User: The target is a bacterial DUF1697 domain-containing protein, and the starting design is a 74-residue minibinder.

Target sequence: MATNTFIAFIRGINVSGCNKIKMTELQQLFIELDFKNVTTYIQSGNVVFRTNLEELDKIEQQIINGIKQTFGYLVQVIVLTKKSLETIYVSNPFLQDPNIDITKLHVTLLSNKPNENDIIPLNTLSKNEDTFIIIDKTIYLYCPNGYGKTPLNNNLFERKLKISATTRNWNTISKLVEISNL

Starting binder: MSEIEKELLKLIEELSKKYGIKLPFYDNEEDVLNGAGYLPGKPIIPESEEMEKDLDRYDELDYKYREEKFKEKQ

This is the structural model for those sequences.
């Protein structure tokens, strides 16, 4: 059976002293779930791994259940194929500006494609020159004044789009692409 | 503690009691990115126009707080 590479993005761990999971313990959980070549990246819970499973929702549910059983936390997880992550990486529309400050770029990953009726009101919520572009299940953000000040945060998108979301800075996306090619 | 921080904490307490939810209080920039806030695994979906307006008030006050707080660390 051929194995494929996937990336898991875990929502809401290691924040404000809550939902603490050590990356070594997270790696061990993925190994116990029979995933191969498990590599964690940084405290926000990004995991590159291989499996012969093909269904993303099955993989996501195994990880969600494993975290609940091992650590006691109910968390959401988004799993991407390597190809989907690479598509996100090369498709960032803000990179058409070669002078853009890439440290001000972020990506919000959505669990589902948002409804157009929820997107239209969202487009009226710009502040402080922060901008976003939604493509399929991905929101690309440009926050020239820094992400910490943006009103366009993960919780706002979840509330307005009525779907689960996980946000990472662009450097994290870039590093996960790199790790996924090793 | 600044006046806007006190106002935000009071609003968090008020709305958390009113709706039985836990609203985020971001005391550093890393927590904003890492999704600190609502209970893990459950985005908060407003169930009424009143709740949506209350959460919009929270968003505006939270934004003003973070703008003030993180400006001082530069």
């Amino acid at each position: 059976m051929a194995t494929n590479t996937f990336i898991a993005f875990i929502r809401g761990i290691n924040v404000s002293g809550c939902n603490k999971i050590k990356m070594t313990e997270l790696q061990q959980l993925f190994i116990e779930l029979d995933f191969k070549n498990v590599t964690t990246y940084i405290q926000s819970g990004n995991v590159v791994f291989r499996t012969n499973l093909e269904e993303l929702d099955k993989i996501e549910q195994q990880i969600i259940n494993g975290i609940k059983q091992t650590f006691g936390y109910l968390v959401q997880v988004i799993v991407l194929t390597k190809k989907s992550l690479e598509t996100i990486y090369v498709s960032n529309p803000f990179l058409q500006d070669p002078n853009i400050d890439i440290t001000k770029l972020h990506v919000t990953l959505l669990s589902n494609k948002p409804n157009e009726n929820d997107i239209i009101p969202l487009n009226t919520l710009s502040k402080n020159e922060d901008t976003f572009i939604i493509i399929d299940k991905t929101i690309y953000l440009y926050c020239p004044n820094g992400y910490g000040k943006t009103p366009l945060n993960n919780n706002l998108f979840e509330r307005k789009l009525k779907i689960s979301a996980t946000t990472r800075n662009w450097n994290t996306i870039s590093k996960l692409v790199e790790i996924s090619n090793l | 503690m600044s006046e806007i921080e006190k106002e935000l904490l009071k609003l968090i307490e008020e709305l958390s009691k009113k709706y039985g939810i836990k609203l985020p209080f971001y005391d550093n920039e890393e927590d904003v990115l890492n999704g600190a806030g609502y209970l893990p695994g459950k985005p908060i979906i407003p169930e009424s126009e009143e709740m949506e307006k209350d959460l919009d008030r929270y968003d505006e006050l939270d934004y003003k707080y973070r703008e003030e707080k993180f400006k001082e660390k530069q």

Where is the site?

Reply: It spans several target loops, including Arg11 to Asn19 and Tyr147 to Pro151, a helical stretch from Asn154 to Lys160, and a strand carrying Thr167 to Asn169. All structures and binding effects here are computed, not measured. Each mutant is compared with the parent sequence, meaning the best binder design so far.

User: Take G35A+E67I. The binder's loop residue Gly35 has no steady contact, and Glu67 in helix 3 grazes target Asn128. I claim this mutant binds better. Do you agree?

Reply: I agree, it is predicted to bind better, and becomes the parent sequence. Ala35 packs against target Asn154 and Ile67 against Lys149, while binder Phe70 leaves Gly148. Added nonpolar contact may explain the gain, though neither mutation can be credited alone.

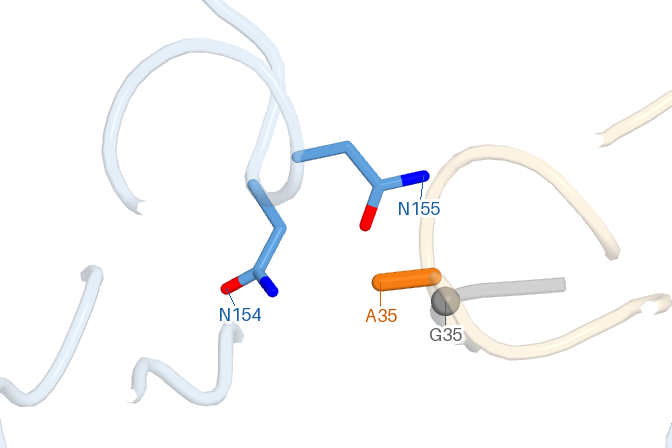
G35A beside target Asn154 and Asn155, with old side chains gray, new ones orange and target residues blue. In every panel, a dashed line is a polar contact in that particular model; the description keeps to bonds found in a majority of the models.

User: Binder Val32, in helix 2, rests on target Tyr147 and Gly148. Does V32A tighten or loosen the modelled complex?

Reply: It loosens it greatly, leaving no reliable pose, so Val32 stays. Losing its methyl groups may remove support that this particular parent sequence needs.

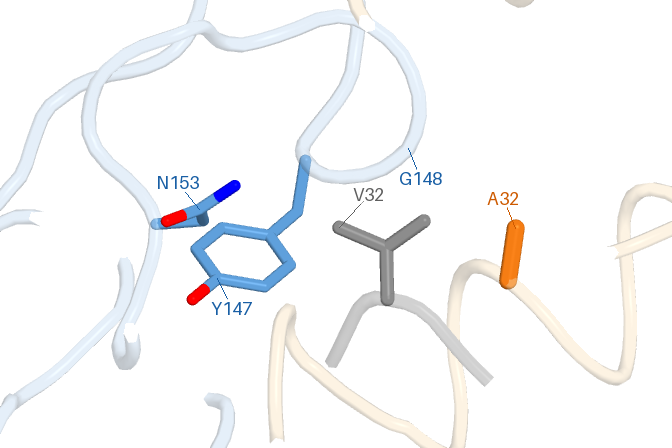
V32A with target Tyr147, Gly148 and Asn153.

User: The binder's loop residue Pro40 brushes target Asn19 and Leu74. Predict the consequence of P40N.

Reply: Probably stronger engagement, and it is carried forward. Asn40 only grazes Leu74, and backbone hydrogen bonds from binder Leu39 to target Arg11 and binder Gly41 to target Leu74 disappear. The contacts don't explain the gain; perhaps removing proline lets the loop relax.

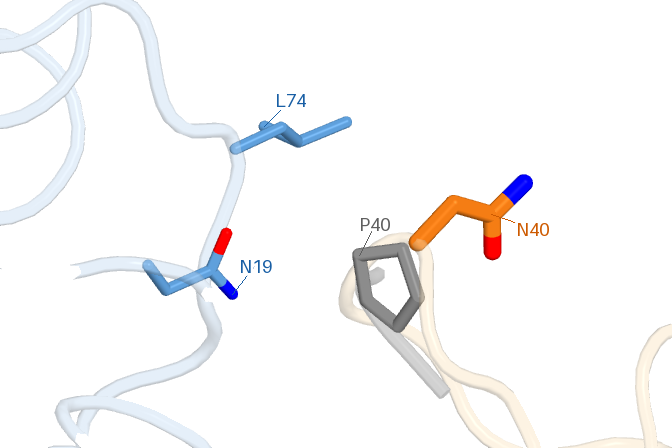
P40N with target Asn19 and Leu74.

User: Binder Leu33, in helix 2, packs against target His106, Tyr147, Thr167 and Arg168. Is L33F a predicted improvement?

Reply: No, a step backward. Phe33 retains only Tyr147 and Thr167, and binder Glu29 loses its salt bridge to target Lys149. A rigid ring seems to fit this hollow less well than branched leucine.

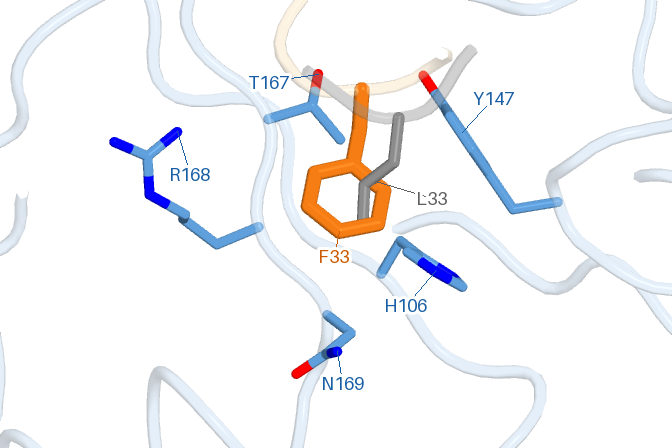
L33F with target His106, Tyr147, Thr167, Arg168 and Asn169.

User: In binder helix 3, Leu55 lies against target Arg159, and Arg66 hydrogen-bonds to the backbone of target Gly148 and Thr150. Does L55D+R66T improve complementarity?

Reply: No, predicted binding worsens sharply, with no dependable pose, so both are dropped. Aspartate gives up leucine's nonpolar surface and threonine lacks arginine's reach, but either could be responsible.

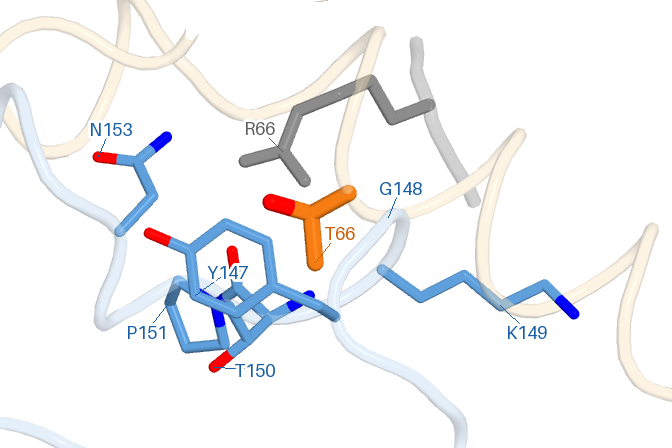
R66T, laid onto the earlier design's pose, with target Tyr147 to Pro151 and Asn153.

User: R66N alone replaces that backbone-bonding arginine. I claim it beats the parent sequence.

Reply: I disagree; it is predicted to bind far worse. Asn66 merely skims target Gly148 and Lys149. Asparagine can donate hydrogen bonds, but is probably too short to reach the backbone carbonyls. This isolates Arg66 as important.

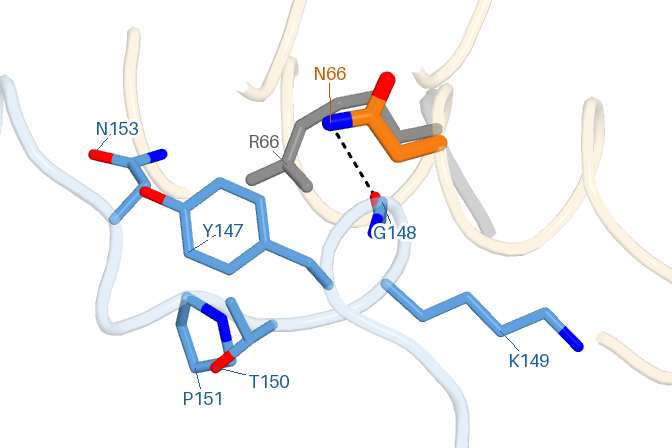
R66N with target Tyr147 to Pro151 and Asn153.

User: The binder's loop residue Lys42 makes slight contact with target Arg11. Does K42V tighten or loosen the complex?

Reply: Neither; modelled binding is about the same, so Lys42 stays. Val42 lightly brushes target Arg11, Leu74 and Gln76, suggesting a peripheral position where charge matters little.

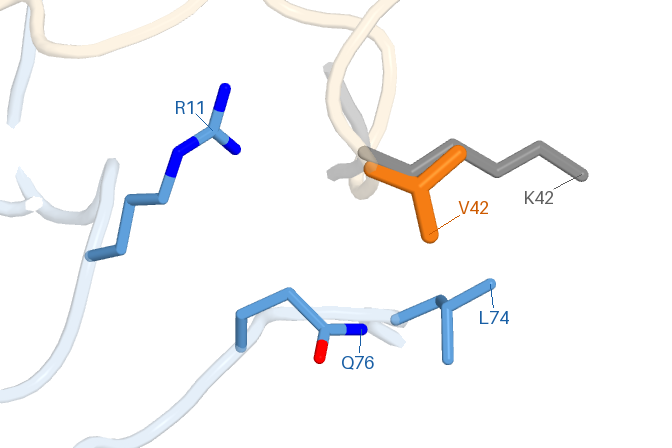
K42V with target Arg11, Leu74 and Gln76.

User: Pro24, in a binder loop, only just reaches target Asn155. What should I expect from P24Y?

Reply: Probably weaker engagement, so it is set aside. Tyr24 finds no steady partner, and the salt bridge from binder Glu29 to target Lys149 goes. Proline may matter for shaping the loop.

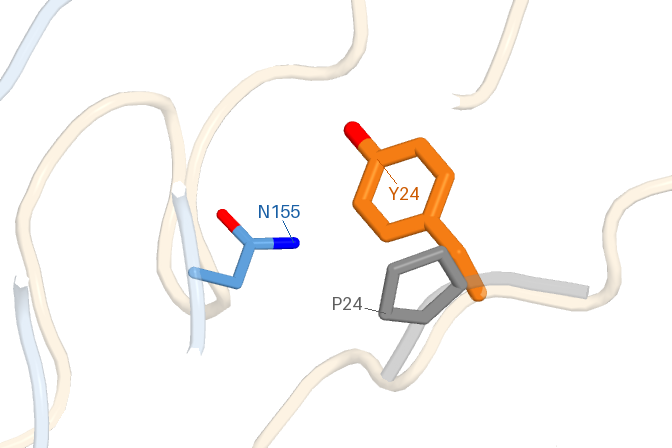
P24Y with target Asn155.

User: Binder Glu29, in helix 2, forms that salt bridge and packs against target Gly148. Is E29V predicted to improve on the parent sequence?

Reply: No, it is roughly equal and isn't kept. Val29 still meets Gly148, while binder Ala36 and Gly37 gain contact with target Arg11. The salt bridge looks dispensable, so its loss is a poor explanation for other setbacks.

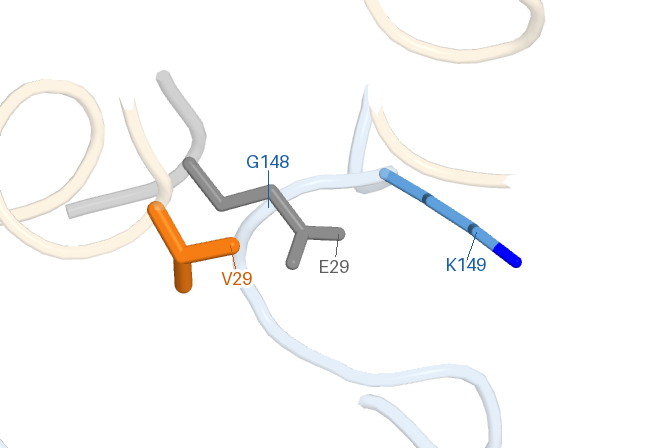
E29V with target Gly148 and Lys149.

User: Binder Asp31 touches target Val15 and hydrogen-bonds to Ser16. Binder Tyr63 hydrogen-bonds to target Asn128 and covers Thr150 and Pro151. Does D31F+Y63E improve complementarity?

Reply: No, computed binding worsens, and the parent sequence stands. Phe31 keeps only Val15, and Glu63 only Pro151. Phenylalanine cannot hydrogen-bond to serine, and glutamate is a poor match for proline's nonpolar ring; either could contribute.

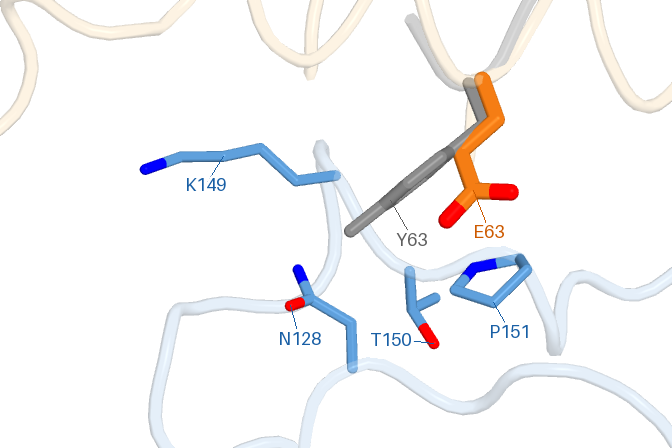
Y63E with target Asn128, Lys149, Thr150 and Pro151.

User: The binder's loop residue Ile45 leans on target Lys162. My claim is that I45L binds better.

Reply: I disagree; the prediction is about equal, and Ile45 remains. Leu45 also packs against Lys162, whose hydrocarbon stem apparently accepts either isomer.

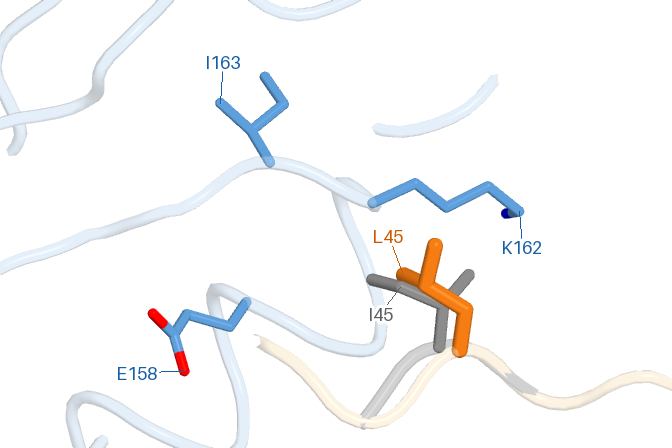
I45L with target Glu158, Lys162 and Ile163.

User: Back to binder Pro24, at the edge of target Asn155. Does P24M tighten or loosen the modelled complex?

Reply: It loosens it and is discarded. Met24 grazes Asn155 much as proline does, so direct contact explains little. With both aromatic and flexible replacements faring worse, proline's backbone constraint is the likelier asset.

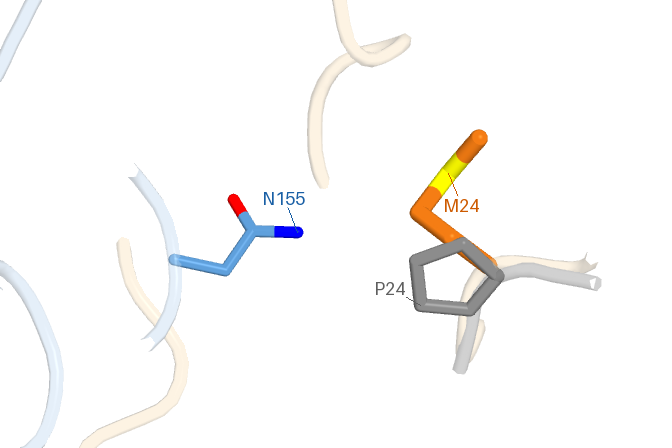
P24M with target Asn155.

User: Predict the effect of Y63L, replacing the binder tyrosine that bonds to target Asn128 and packs against Thr150 and Pro151.

Reply: Probably little change in engagement, so Tyr63 stays. Leu63 holds only Pro151, suggesting that nonpolar cover there suffices and the hydrogen bond is optional.

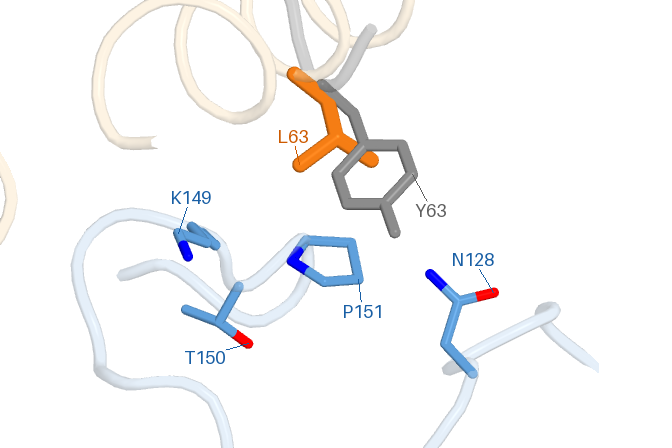
Y63L with target Asn128, Lys149, Thr150 and Pro151.

User: Binder Val32 still sits on target Tyr147 and Gly148. Is V32A a predicted improvement on the current parent sequence?

Reply: Yes, an improvement, and it is adopted. Ala32 hardly touches either residue, but binder Asp31 gains a hydrogen bond to the target's Ser16 backbone, and binder Ala36 and Gly37 engage target Arg11. The smaller side chain may let the binder settle differently. The parent sequence differs from the earlier attempt only by P40N, so the effect appears to depend on that loop, though the contacts don't show why.

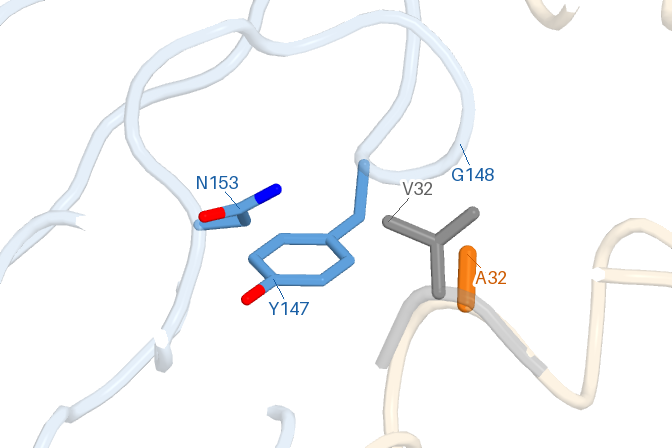
V32A with target Tyr147, Gly148 and Asn153.

User: Binder Asn34 packs against target Ser44, and binder Arg66 still bonds to the backbone of target Gly148 and Thr150. Does N34H+R66H improve complementarity?

Reply: No, predicted binding worsens, and neither is retained. His34 keeps Ser44 and adds a hydrogen bond to target Arg168, but His66 only brushes Gly148 and Lys149. Given R66N, losing arginine is the likely cause; N34H alone remains untested.

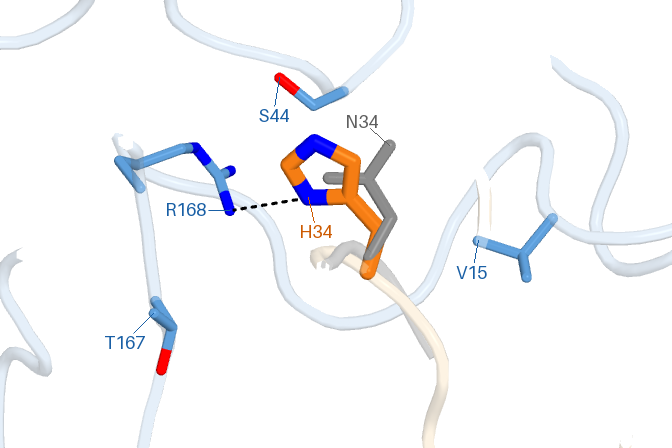
N34H with target Val15, Ser44, Thr167 and Arg168.

User: Binder Ala35 now lightly touches target Val15, Asn154 and Asn155, and binder Ile45 rests on target Lys162. I claim A35G+I45F binds better.

Reply: I disagree; it is predicted to bind far worse. Gly35 grazes only Val15, Phe45 packs against target Lys162 and Ile163, and binder Leu33 loses target Arg168 and Asn169. Glycine's flexibility or phenylalanine's bulk may unseat the binder, but this mutant cannot separate them.

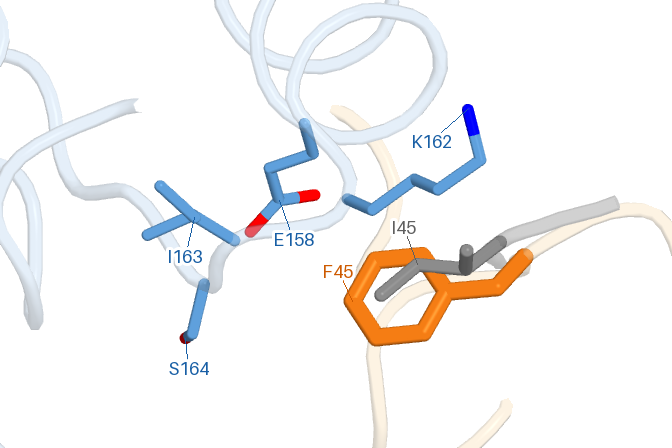
I45F with target Glu158, Lys162, Ile163 and Ser164.

User: Which design is best overall?

Reply: The one carrying V32A+G35A+P40N+E67I. It is predicted to bind far better than the start, with a confidently modelled interface.

Final binder: MSEIEKELLKLIEELSKKYGIKLPFYDNEEDALNAAGYLNGKPIIPESEEMEKDLDRYDELDYKYRIEKFKEKQ

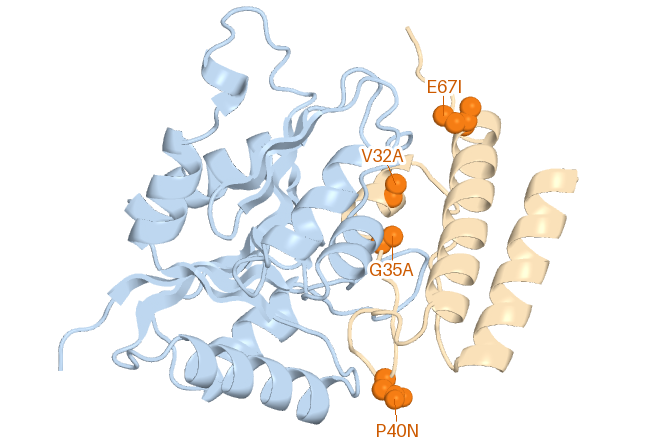
The final complex, with the target pale blue, the binder pale orange and side chains changed from the start as orange spheres.

User: What does this target want from a binder?

Reply: The predictions favor arginine at binder position 66, reaching the backbone of target Gly148 and Thr150, and leucine at 33, against the target's Tyr147 and Thr167 to Asn169. Binder position 63 suits tyrosine or leucine over target Pro151, and 45 suits isoleucine or leucine against target Lys162.

In the final model, binder Glu52, Asp56 and Asp59 pair with the basic patch of target Arg159 and Lys160, Leu55 packs against Arg159, and binder Asp31 bonds to target Ser16, though none is tested alone. The binder's Ala35 and Ile67 are favored as a pair, alongside Pro24 and Asn40, while positions 29 and 42 tolerate valine.

The predictions argue against shorter side chains at 66, phenylalanine at 33, replacing Pro24, combining Gly35 with Phe45, and using Ala32 without Asn40.